Biochemist: The target is a cupin domain-containing protein from Actinomycetes, possibly just one domain of it. Where does our nanobody sit?

Structural biologist: On a surface of strands and loops, with a short helical stretch. All structures and binding outcomes here are computer predictions, not measurements.

Biochemist: We number each chain sequentially, without an antibody scheme.

The target: MPRILARTDQRTAPAGEGESGAVWKLQEEQRDLDSNIIALLPEGTIDAHTGPDLDVLIHVLAGSGQLATELDTLELMPGALVWLPRRSRRQFTAGPEGLRYLTVHQRRQALVLDAPPSRTAP

The starting nanobody: QVQLQESGGGLVQPGGSLRLSCAASGRILRGAAMSWFRQAPGKEREFVATAVWSSDLTFYADSVQGRFTVSRDNAKNTVYLQMNSLKPEDTAVYYCAISESWEDFEGPDYWGQGTQVTVSS

Modelled complex:
Amino acid sequence: MPRILARTDQRTAPAGEGESGAVWKLQEEQRDLDSNIIALLPEGTIDAHTGPDLDVLIHVLAGSGQLATELDTLELMPGALVWLPRRSRRQFTAGPEGLRYLTVHQRRQALVLDAPPSRTAP
Amino acid sequence: QVQLQESGGGLVQPGGSLRLSCAASGRILRGAAMSWFRQAPGKEREFVATAVWSSDLTFYADSVQGRFTVSRDNAKNTVYLQMNSLKPEDTAVYYCAISESWEDFEGPDYWGQGTQVTVSS
């Protein structure tokens, strides 16, 4: 049933000290999408890497930061809506107040091909 | 190709603690995540926790938040799960897993063999 999952204007509070991570995660049992609100501590980083074979949409909620890509370094500020194509390079650096952003991407559906754990546990 | 070996499972009383380890053999990509999943008898496998290999990002299921801590030692290709305040509901086979792209940490590419954790009085 359609419902309000969260209010993102109430998830701008700073992350707890000593840990960056998800402060919210979509937990619908049947879903085609995965979504998280990611919090990076002040000056926190996600090292340069190639992203998944899935497109990712990002919406910056709070704080500041930089996103380095193959072509440019983008300034991240609240309200930024960012497109990360599949397999693109990305590096995140949070600003002095940290960074919070929402992510959305497709949920992979081929569990039988990727991980048959319920039938033959490794 | 990556192979995973869990250890540290066992029997523990409610309220107790246990530390799981998972050692990876083979190359772990910078964008990867190492995760813990668990499966209780008669239930589907569920996500527990993730450590992103090249950052301090960690992710937890709501049911373990505040009680479990995931950590990693990149030099040893090892991820740990510190489980505190254990409850009977935490009884399950715990699996280590790797997602080659941390952004899709709920879609692992490699699985370990599993280690049994039993919480009972």

Each round builds on the current lead. What happens with leucine in place of the binder's Asp56 and serine in place of Phe59?

Structural biologist: The model makes that far less likely to bind and finds no reliable pose. In CDR2, Asp56 only grazes the target, but Phe59 rests on target Ala22 and Ile38. Serine probably leaves that greasy patch uncovered, though either substitution could be responsible.

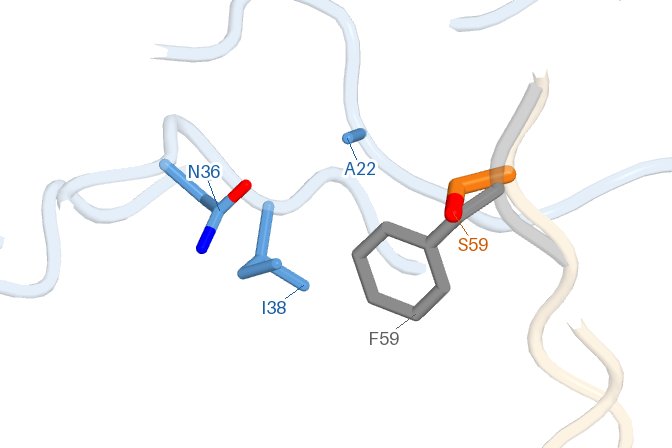
Serine in place of Phe59, overlaid on the earlier pose near Ala22, Asn36 and Ile38, with the old side chain gray, the new orange and target residues blue. Throughout, dashed lines are the polar contacts of just the one model drawn; the text follows the consensus of the predictions, so the two can differ.

Biochemist: Phenylalanine in place of Arg30, in CDR1?

Structural biologist: Binding is about as likely, by the model. The arginine hardly reaches the target; the ring leans on target Asp47 and the pose moves, with no net benefit. We keep the starting design.

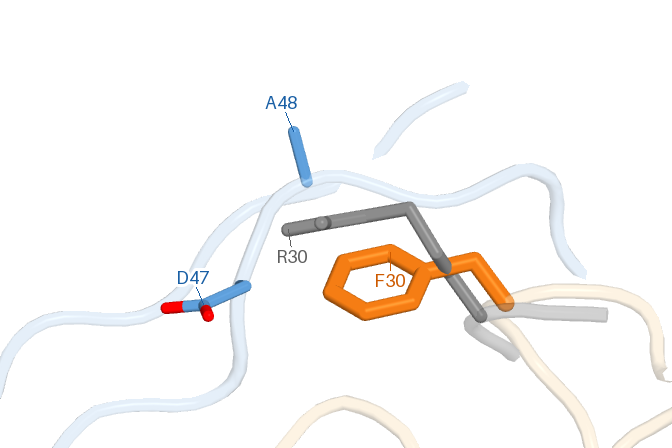
Phenylalanine in place of Arg30, near target Asp47 and Ala48.

Biochemist: Glycine in place of both Ser54 and Asp56?

Structural biologist: Again, the predicted odds hold steady. Position 54 trades packing against target Asp47 for a hydrogen bond between their backbones, while binder Leu57 leaves target Leu40. Neither side chain seems essential, but the lead stays.

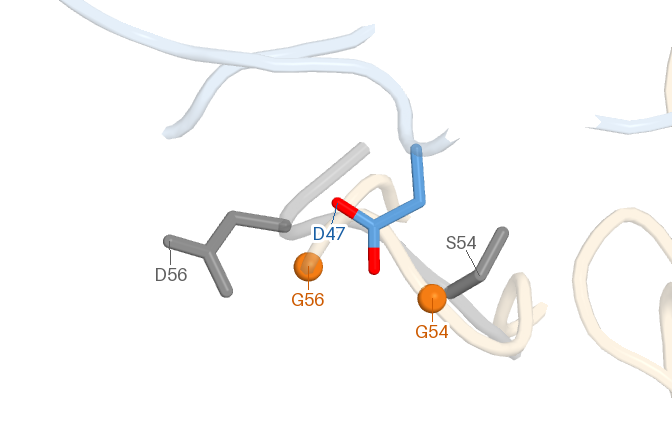
Glycines in place of Ser54 and Asp56, near target Asp47.

Biochemist: Proline in place of Ser54, with serine in place of Phe105 in CDR3?

Structural biologist: That is less likely to bind, by the model. Proline still touches target Asp47, but position 105 swaps packing on target Lys25 for a hydrogen bond to Asp34. The pose shifts, and binder Glu106 pairs with target Arg108 instead of Arg31. The new contacts apparently don't repay the losses.

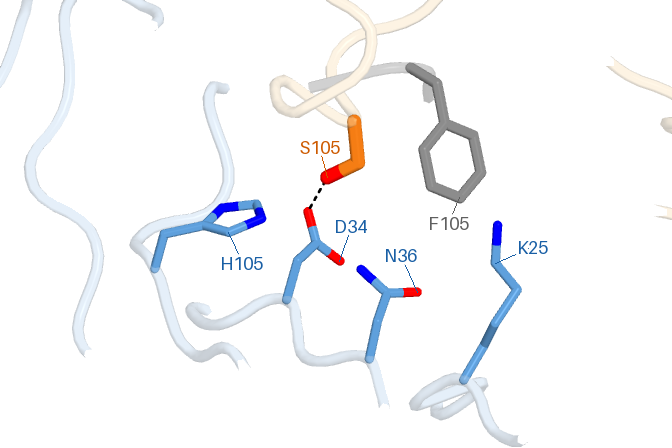
Serine in place of Phe105, near target Lys25, Asp34, Asn36 and His105.

Biochemist: Lysine in place of Thr58 and threonine in place of Ser101?

Structural biologist: The model rates this more likely to bind, so it becomes the current lead. Where Thr58 only skims the surface, Lys58 forms a salt bridge with target Glu19 and a backbone hydrogen bond with Ser20. Thr101, a methyl larger than serine, covers target Gly51 as well as Pro52, and binder Trp102 gains target Ile38. Either substitution could explain the gain.

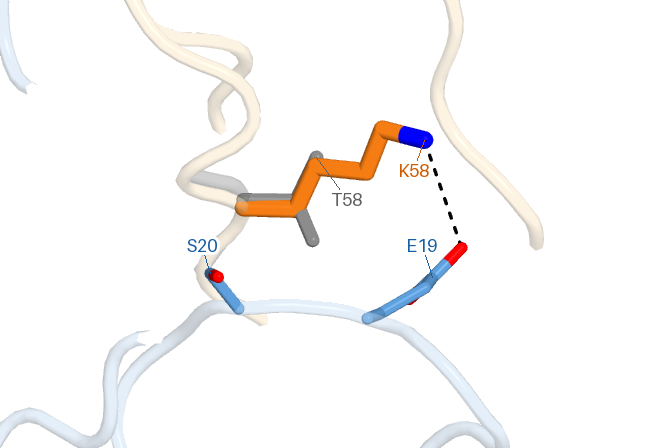
Lysine in place of Thr58, near target Glu19 and Ser20.

Biochemist: Arginine in place of Trp53, in CDR2?

Structural biologist: More likely to bind, the model says, and we carry it forward. Neither residue makes lasting contact with the target, so the contacts don't explain it.

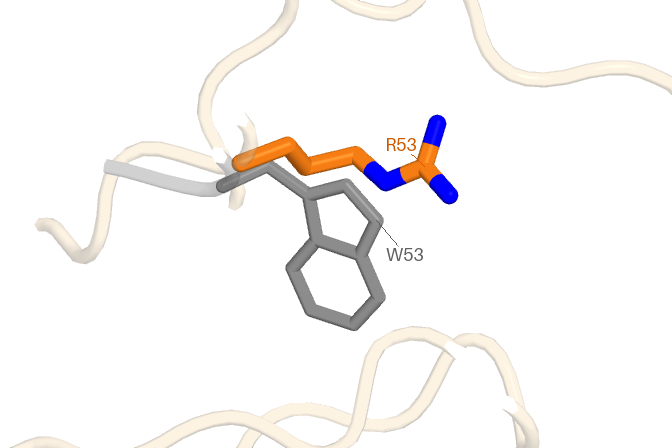
Arginine in place of Trp53, with no target residue close enough to draw.

Biochemist: Tyrosine in place of Phe105?

Structural biologist: The predicted likelihood of binding hardly moves. Phenylalanine now only brushes target Lys25 and Asn36. Tyrosine rests on the former and, with its added hydroxyl, can hydrogen-bond to the latter, but that doesn't displace the lead.

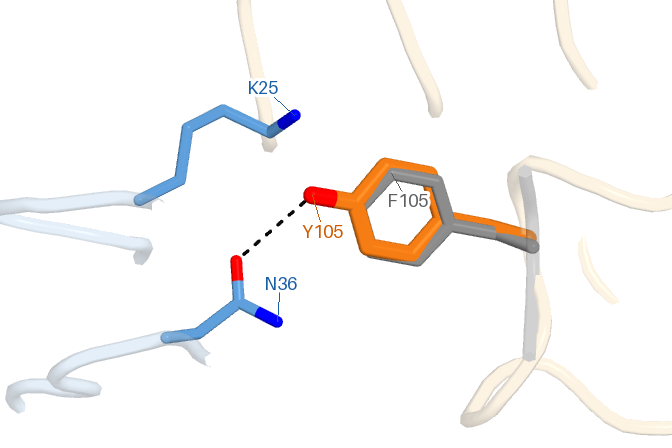
Tyrosine in place of Phe105, near target Lys25 and Asn36.

Biochemist: Glutamine in place of Ser55, tryptophan in place of Phe59, glutamate in place of Thr101 and tyrosine in place of Gly107?

Structural biologist: Binding becomes much less likely, by the model. Trp59 keeps the old contacts, and Gln55 and Tyr107 add hydrogen bonds, but Glu101 abandons target Gly51 and Pro52 for Arg87. The pose shifts, pulling binder Leu57 and Trp102 off target Leu40 and Ile38. The extra bulk may spoil the fit.

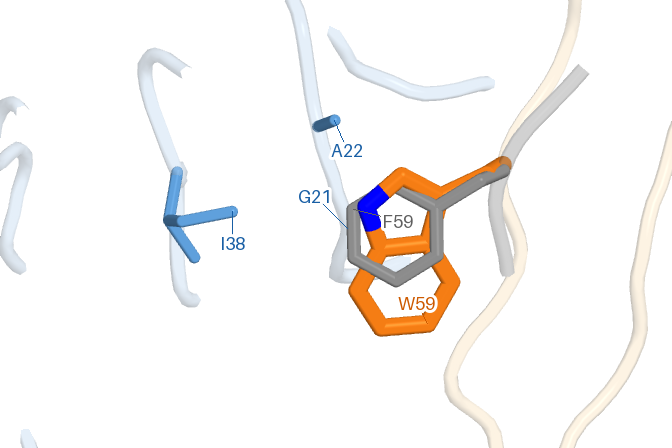
Tryptophan in place of Phe59, near target Gly21, Ala22 and Ile38.

Biochemist: Asparagine in place of Gly31, aspartate in place of Ser55, and leucine in place of both Glu103 and Asp104?

Structural biologist: The model finds this far less likely to bind, with no convincing pose. In the lead, Glu103 hydrogen-bonds to target His49 and His105 and forms a salt bridge with Arg90, while Asp104 pairs with target Arg108. Leucine cannot pair with arginines, a plausible cause, though the other substitutions may contribute.

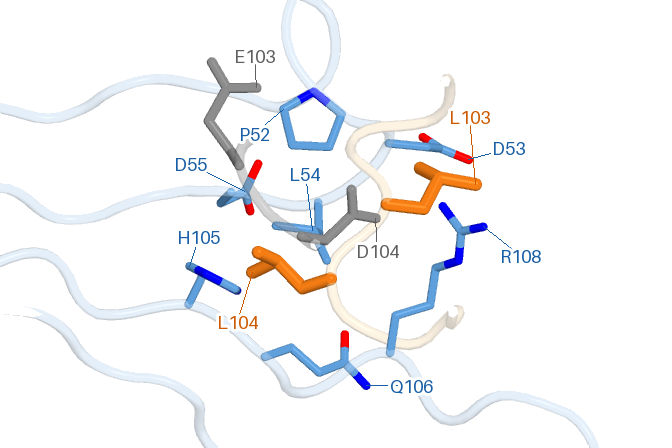
Leucines in place of Glu103 and Asp104, overlaid on the earlier pose near target Pro52, His105 and Arg108.

Biochemist: Glutamate in place of Asp56 and methionine in place of Asp109?

Structural biologist: The predicted chance of binding falls. Position 56 stays peripheral, but uncharged Met109 gives up the salt bridge to target Arg108, and binder Trp102 loses target Ile38. I suspect the missing charge.

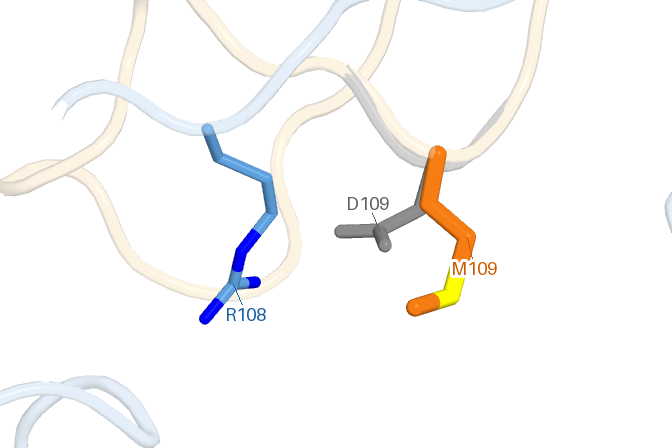
Methionine in place of Asp109, near target Arg108.

Biochemist: Threonine in place of Lys58 and proline in place of Phe105?

Structural biologist: Much less likely to bind, according to the model. Threonine loses the contact with target Glu19 and the backbone bond to Ser20. Proline touches nothing consistently and may distort CDR3. The pose shifts, and I can't apportion the blame.

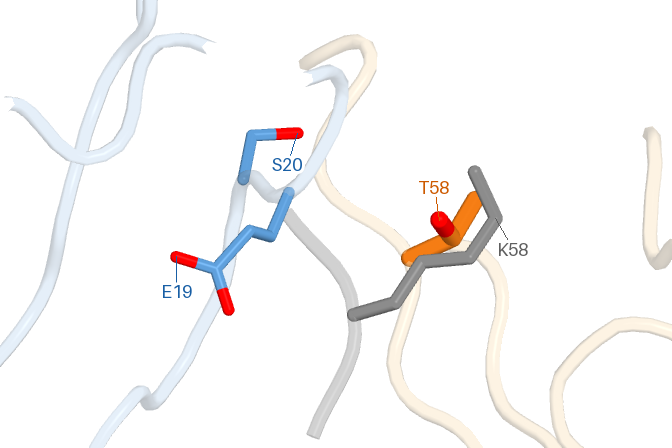
Threonine in place of Lys58, near target Glu19 and Ser20.

Biochemist: Arginine in place of Ser55 and proline in place of Glu103?

Structural biologist: Its modelled odds of binding drop sharply, and no dependable pose emerges. Ser55 sits against target Ile46 and bonds to Thr45's backbone, where arginine may be too large. Proline lacks both Glu103's charge and its backbone NH.

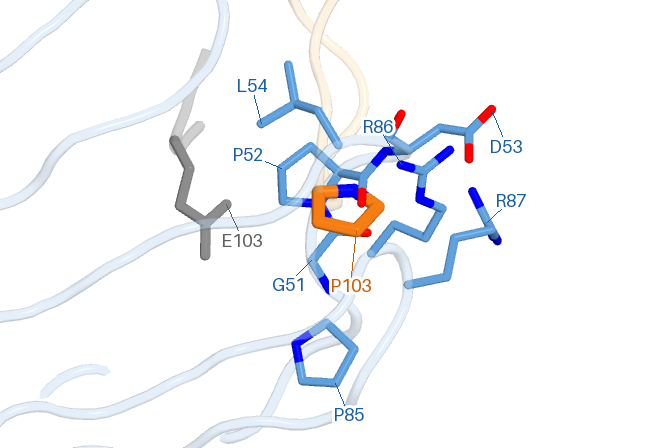
Proline in place of Glu103, overlaid on the earlier pose near target Gly51, Pro52 and Arg87.

Biochemist: Leucine in place of Ile28, in CDR1?

Structural biologist: The model calls it about equally likely to bind. Neither residue engages the target steadily, and the lead stands.

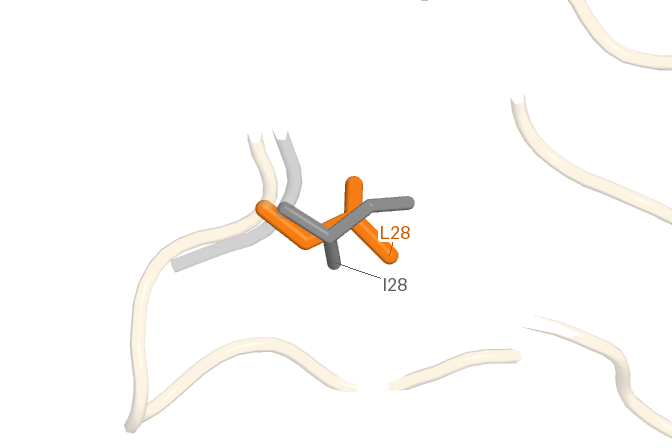
Leucine in place of Ile28, with no target residue close enough to draw.

Biochemist: Glycine in place of Ser55, leucine in place of Phe59, glutamate in place of Asp104 and aspartate in place of Gly107?

Structural biologist: By the model, binding is far less likely. Glu104 still pairs with target Arg108, but Asp107 loses the backbone bond to it. Gly55 lets go of target Thr45 and Ile46, and Leu59 and Trp102 both lose target Ile38. These losses may add up.

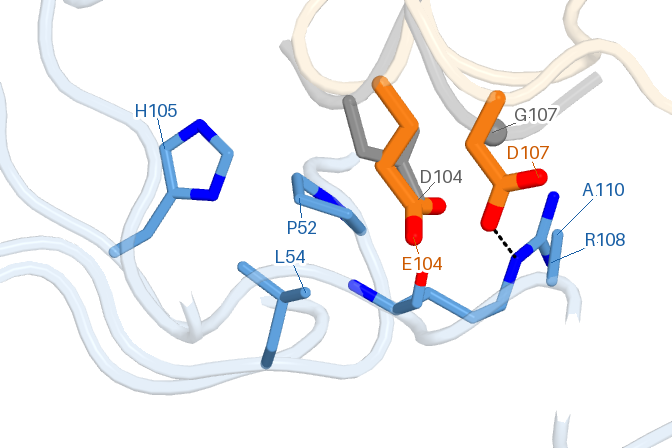
Glutamate in place of Asp104 and aspartate in place of Gly107, near target Pro52, Leu54 and Arg108.

Biochemist: Asparagine in place of Ser55, isoleucine in place of Glu103, leucine in place of Asp104 and tyrosine in place of Pro108?

Structural biologist: This is predicted far less likely to bind, without a trustworthy pose. Greasy side chains again replace the acids facing target Arg90 and Arg108. That looks costly, but every Glu103 substitution so far comes with a change at Ser55, so neither is isolated.

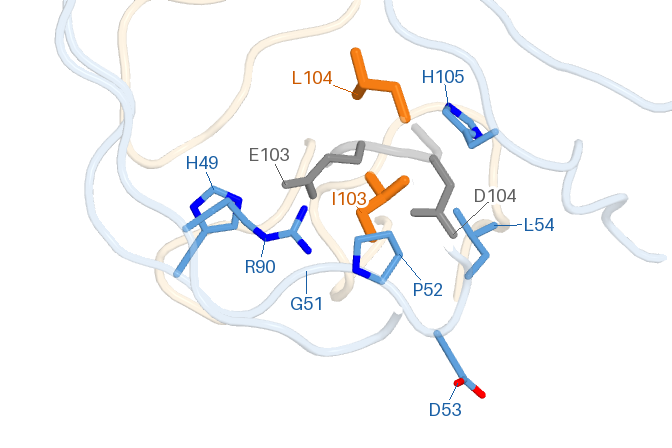
Isoleucine in place of Glu103 and leucine in place of Asp104, overlaid on the earlier pose near target His49, Arg90 and His105.

Biochemist: Leucine in place of Gly31, valine in place of Lys58, glutamine in place of Phe59 and glutamate in place of Asp104?

Structural biologist: The model judges binding much less likely and cannot place the nanobody with confidence. Glu104 keeps its charge, but valine can't pair with target Glu19, and polar glutamine probably suits target Ala22 and Ile38 poorly. Leu31 might also crowd target His49.

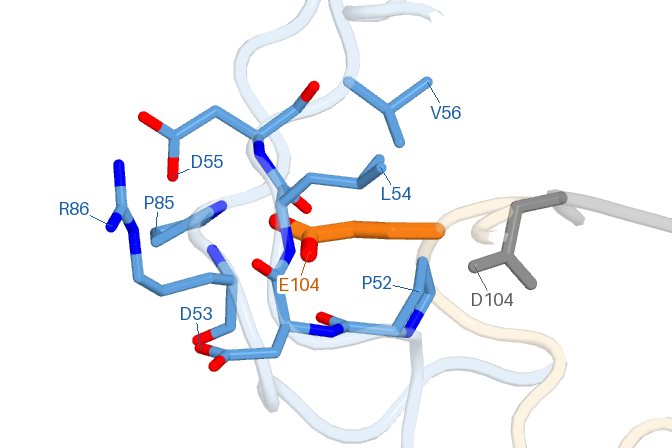
Glutamate in place of Asp104, overlaid on the earlier pose near target Pro52, Asp53 and Leu54.

Biochemist: Glycine in place of Ala33, isoleucine in place of Phe59, tyrosine in place of Phe105 and glutamate in place of Gly107?

Structural biologist: That is more likely to bind, by the model, and takes the lead. Glu107 keeps the backbone bond to target Arg108 and adds a salt bridge to target Arg107, despite lying near the like-charged Asp34. Tyr105 bonds to target Asn36, Ile59 retains only Ala22, and position 33 makes no steady contact. Framework residues Tyr60 and Asp62 engage target Lys25 as binder Glu106 releases it. Tyrosine alone changes little, so the gain presumably needs the other substitutions.

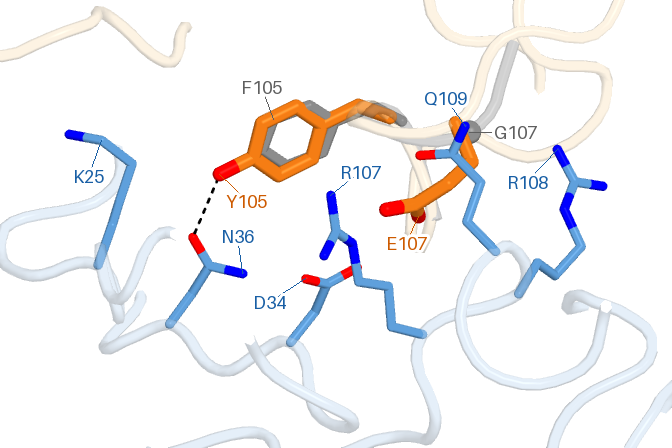
Glutamate in place of Gly107 and tyrosine in place of Phe105, near target Asn36, Arg107 and Arg108.

Biochemist: Which design is best overall?

Structural biologist: That one, carrying Gly33, Arg53, Lys58, Ile59, Thr101, Tyr105 and Glu107. The model places it confidently and makes it far more likely to bind than the start.

Its sequence: QVQLQESGGGLVQPGGSLRLSCAASGRILRGAGMSWFRQAPGKEREFVATAVRSSDLKIYADSVQGRFTVSRDNAKNTVYLQMNSLKPEDTAVYYCAISETWEDYEEPDYWGQGTQVTVSS

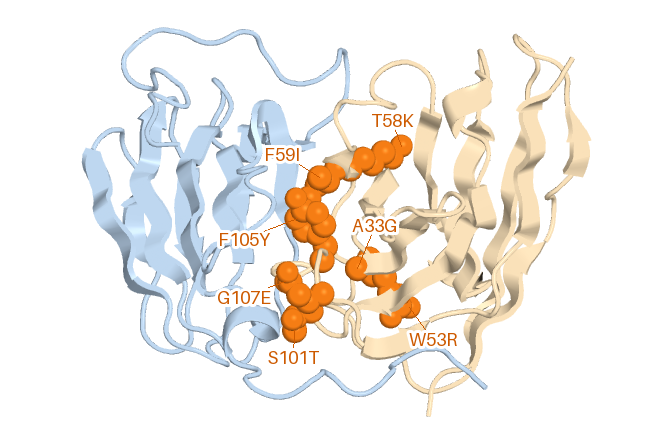
The final complex, target pale blue and binder pale orange, with side chains that differ from the start as orange spheres.

Biochemist: So what does this target want?

Structural biologist: The predictions favor an acidic CDR3 facing the target's arginines: Glu103 for Arg90, Asp104 and Asp109 for Arg108, Glu106 for Arg31 and Glu107 for Arg107. Beside them, binder Trp102 covers target Ile38, Ile46 and His49, and Thr101 fits against Gly51 and Pro52. In CDR2, they favor a small serine at 55, lysine at 58 facing target Glu19, and a hydrophobic side chain at 59 over target Ala22. Arg53 is favored too, for no visible reason.

They argue against removing the CDR3 acids, replacing Ser55, making 59 polar, or putting serine or proline at 105. Those warnings all come from combined substitutions, so each remains an inference.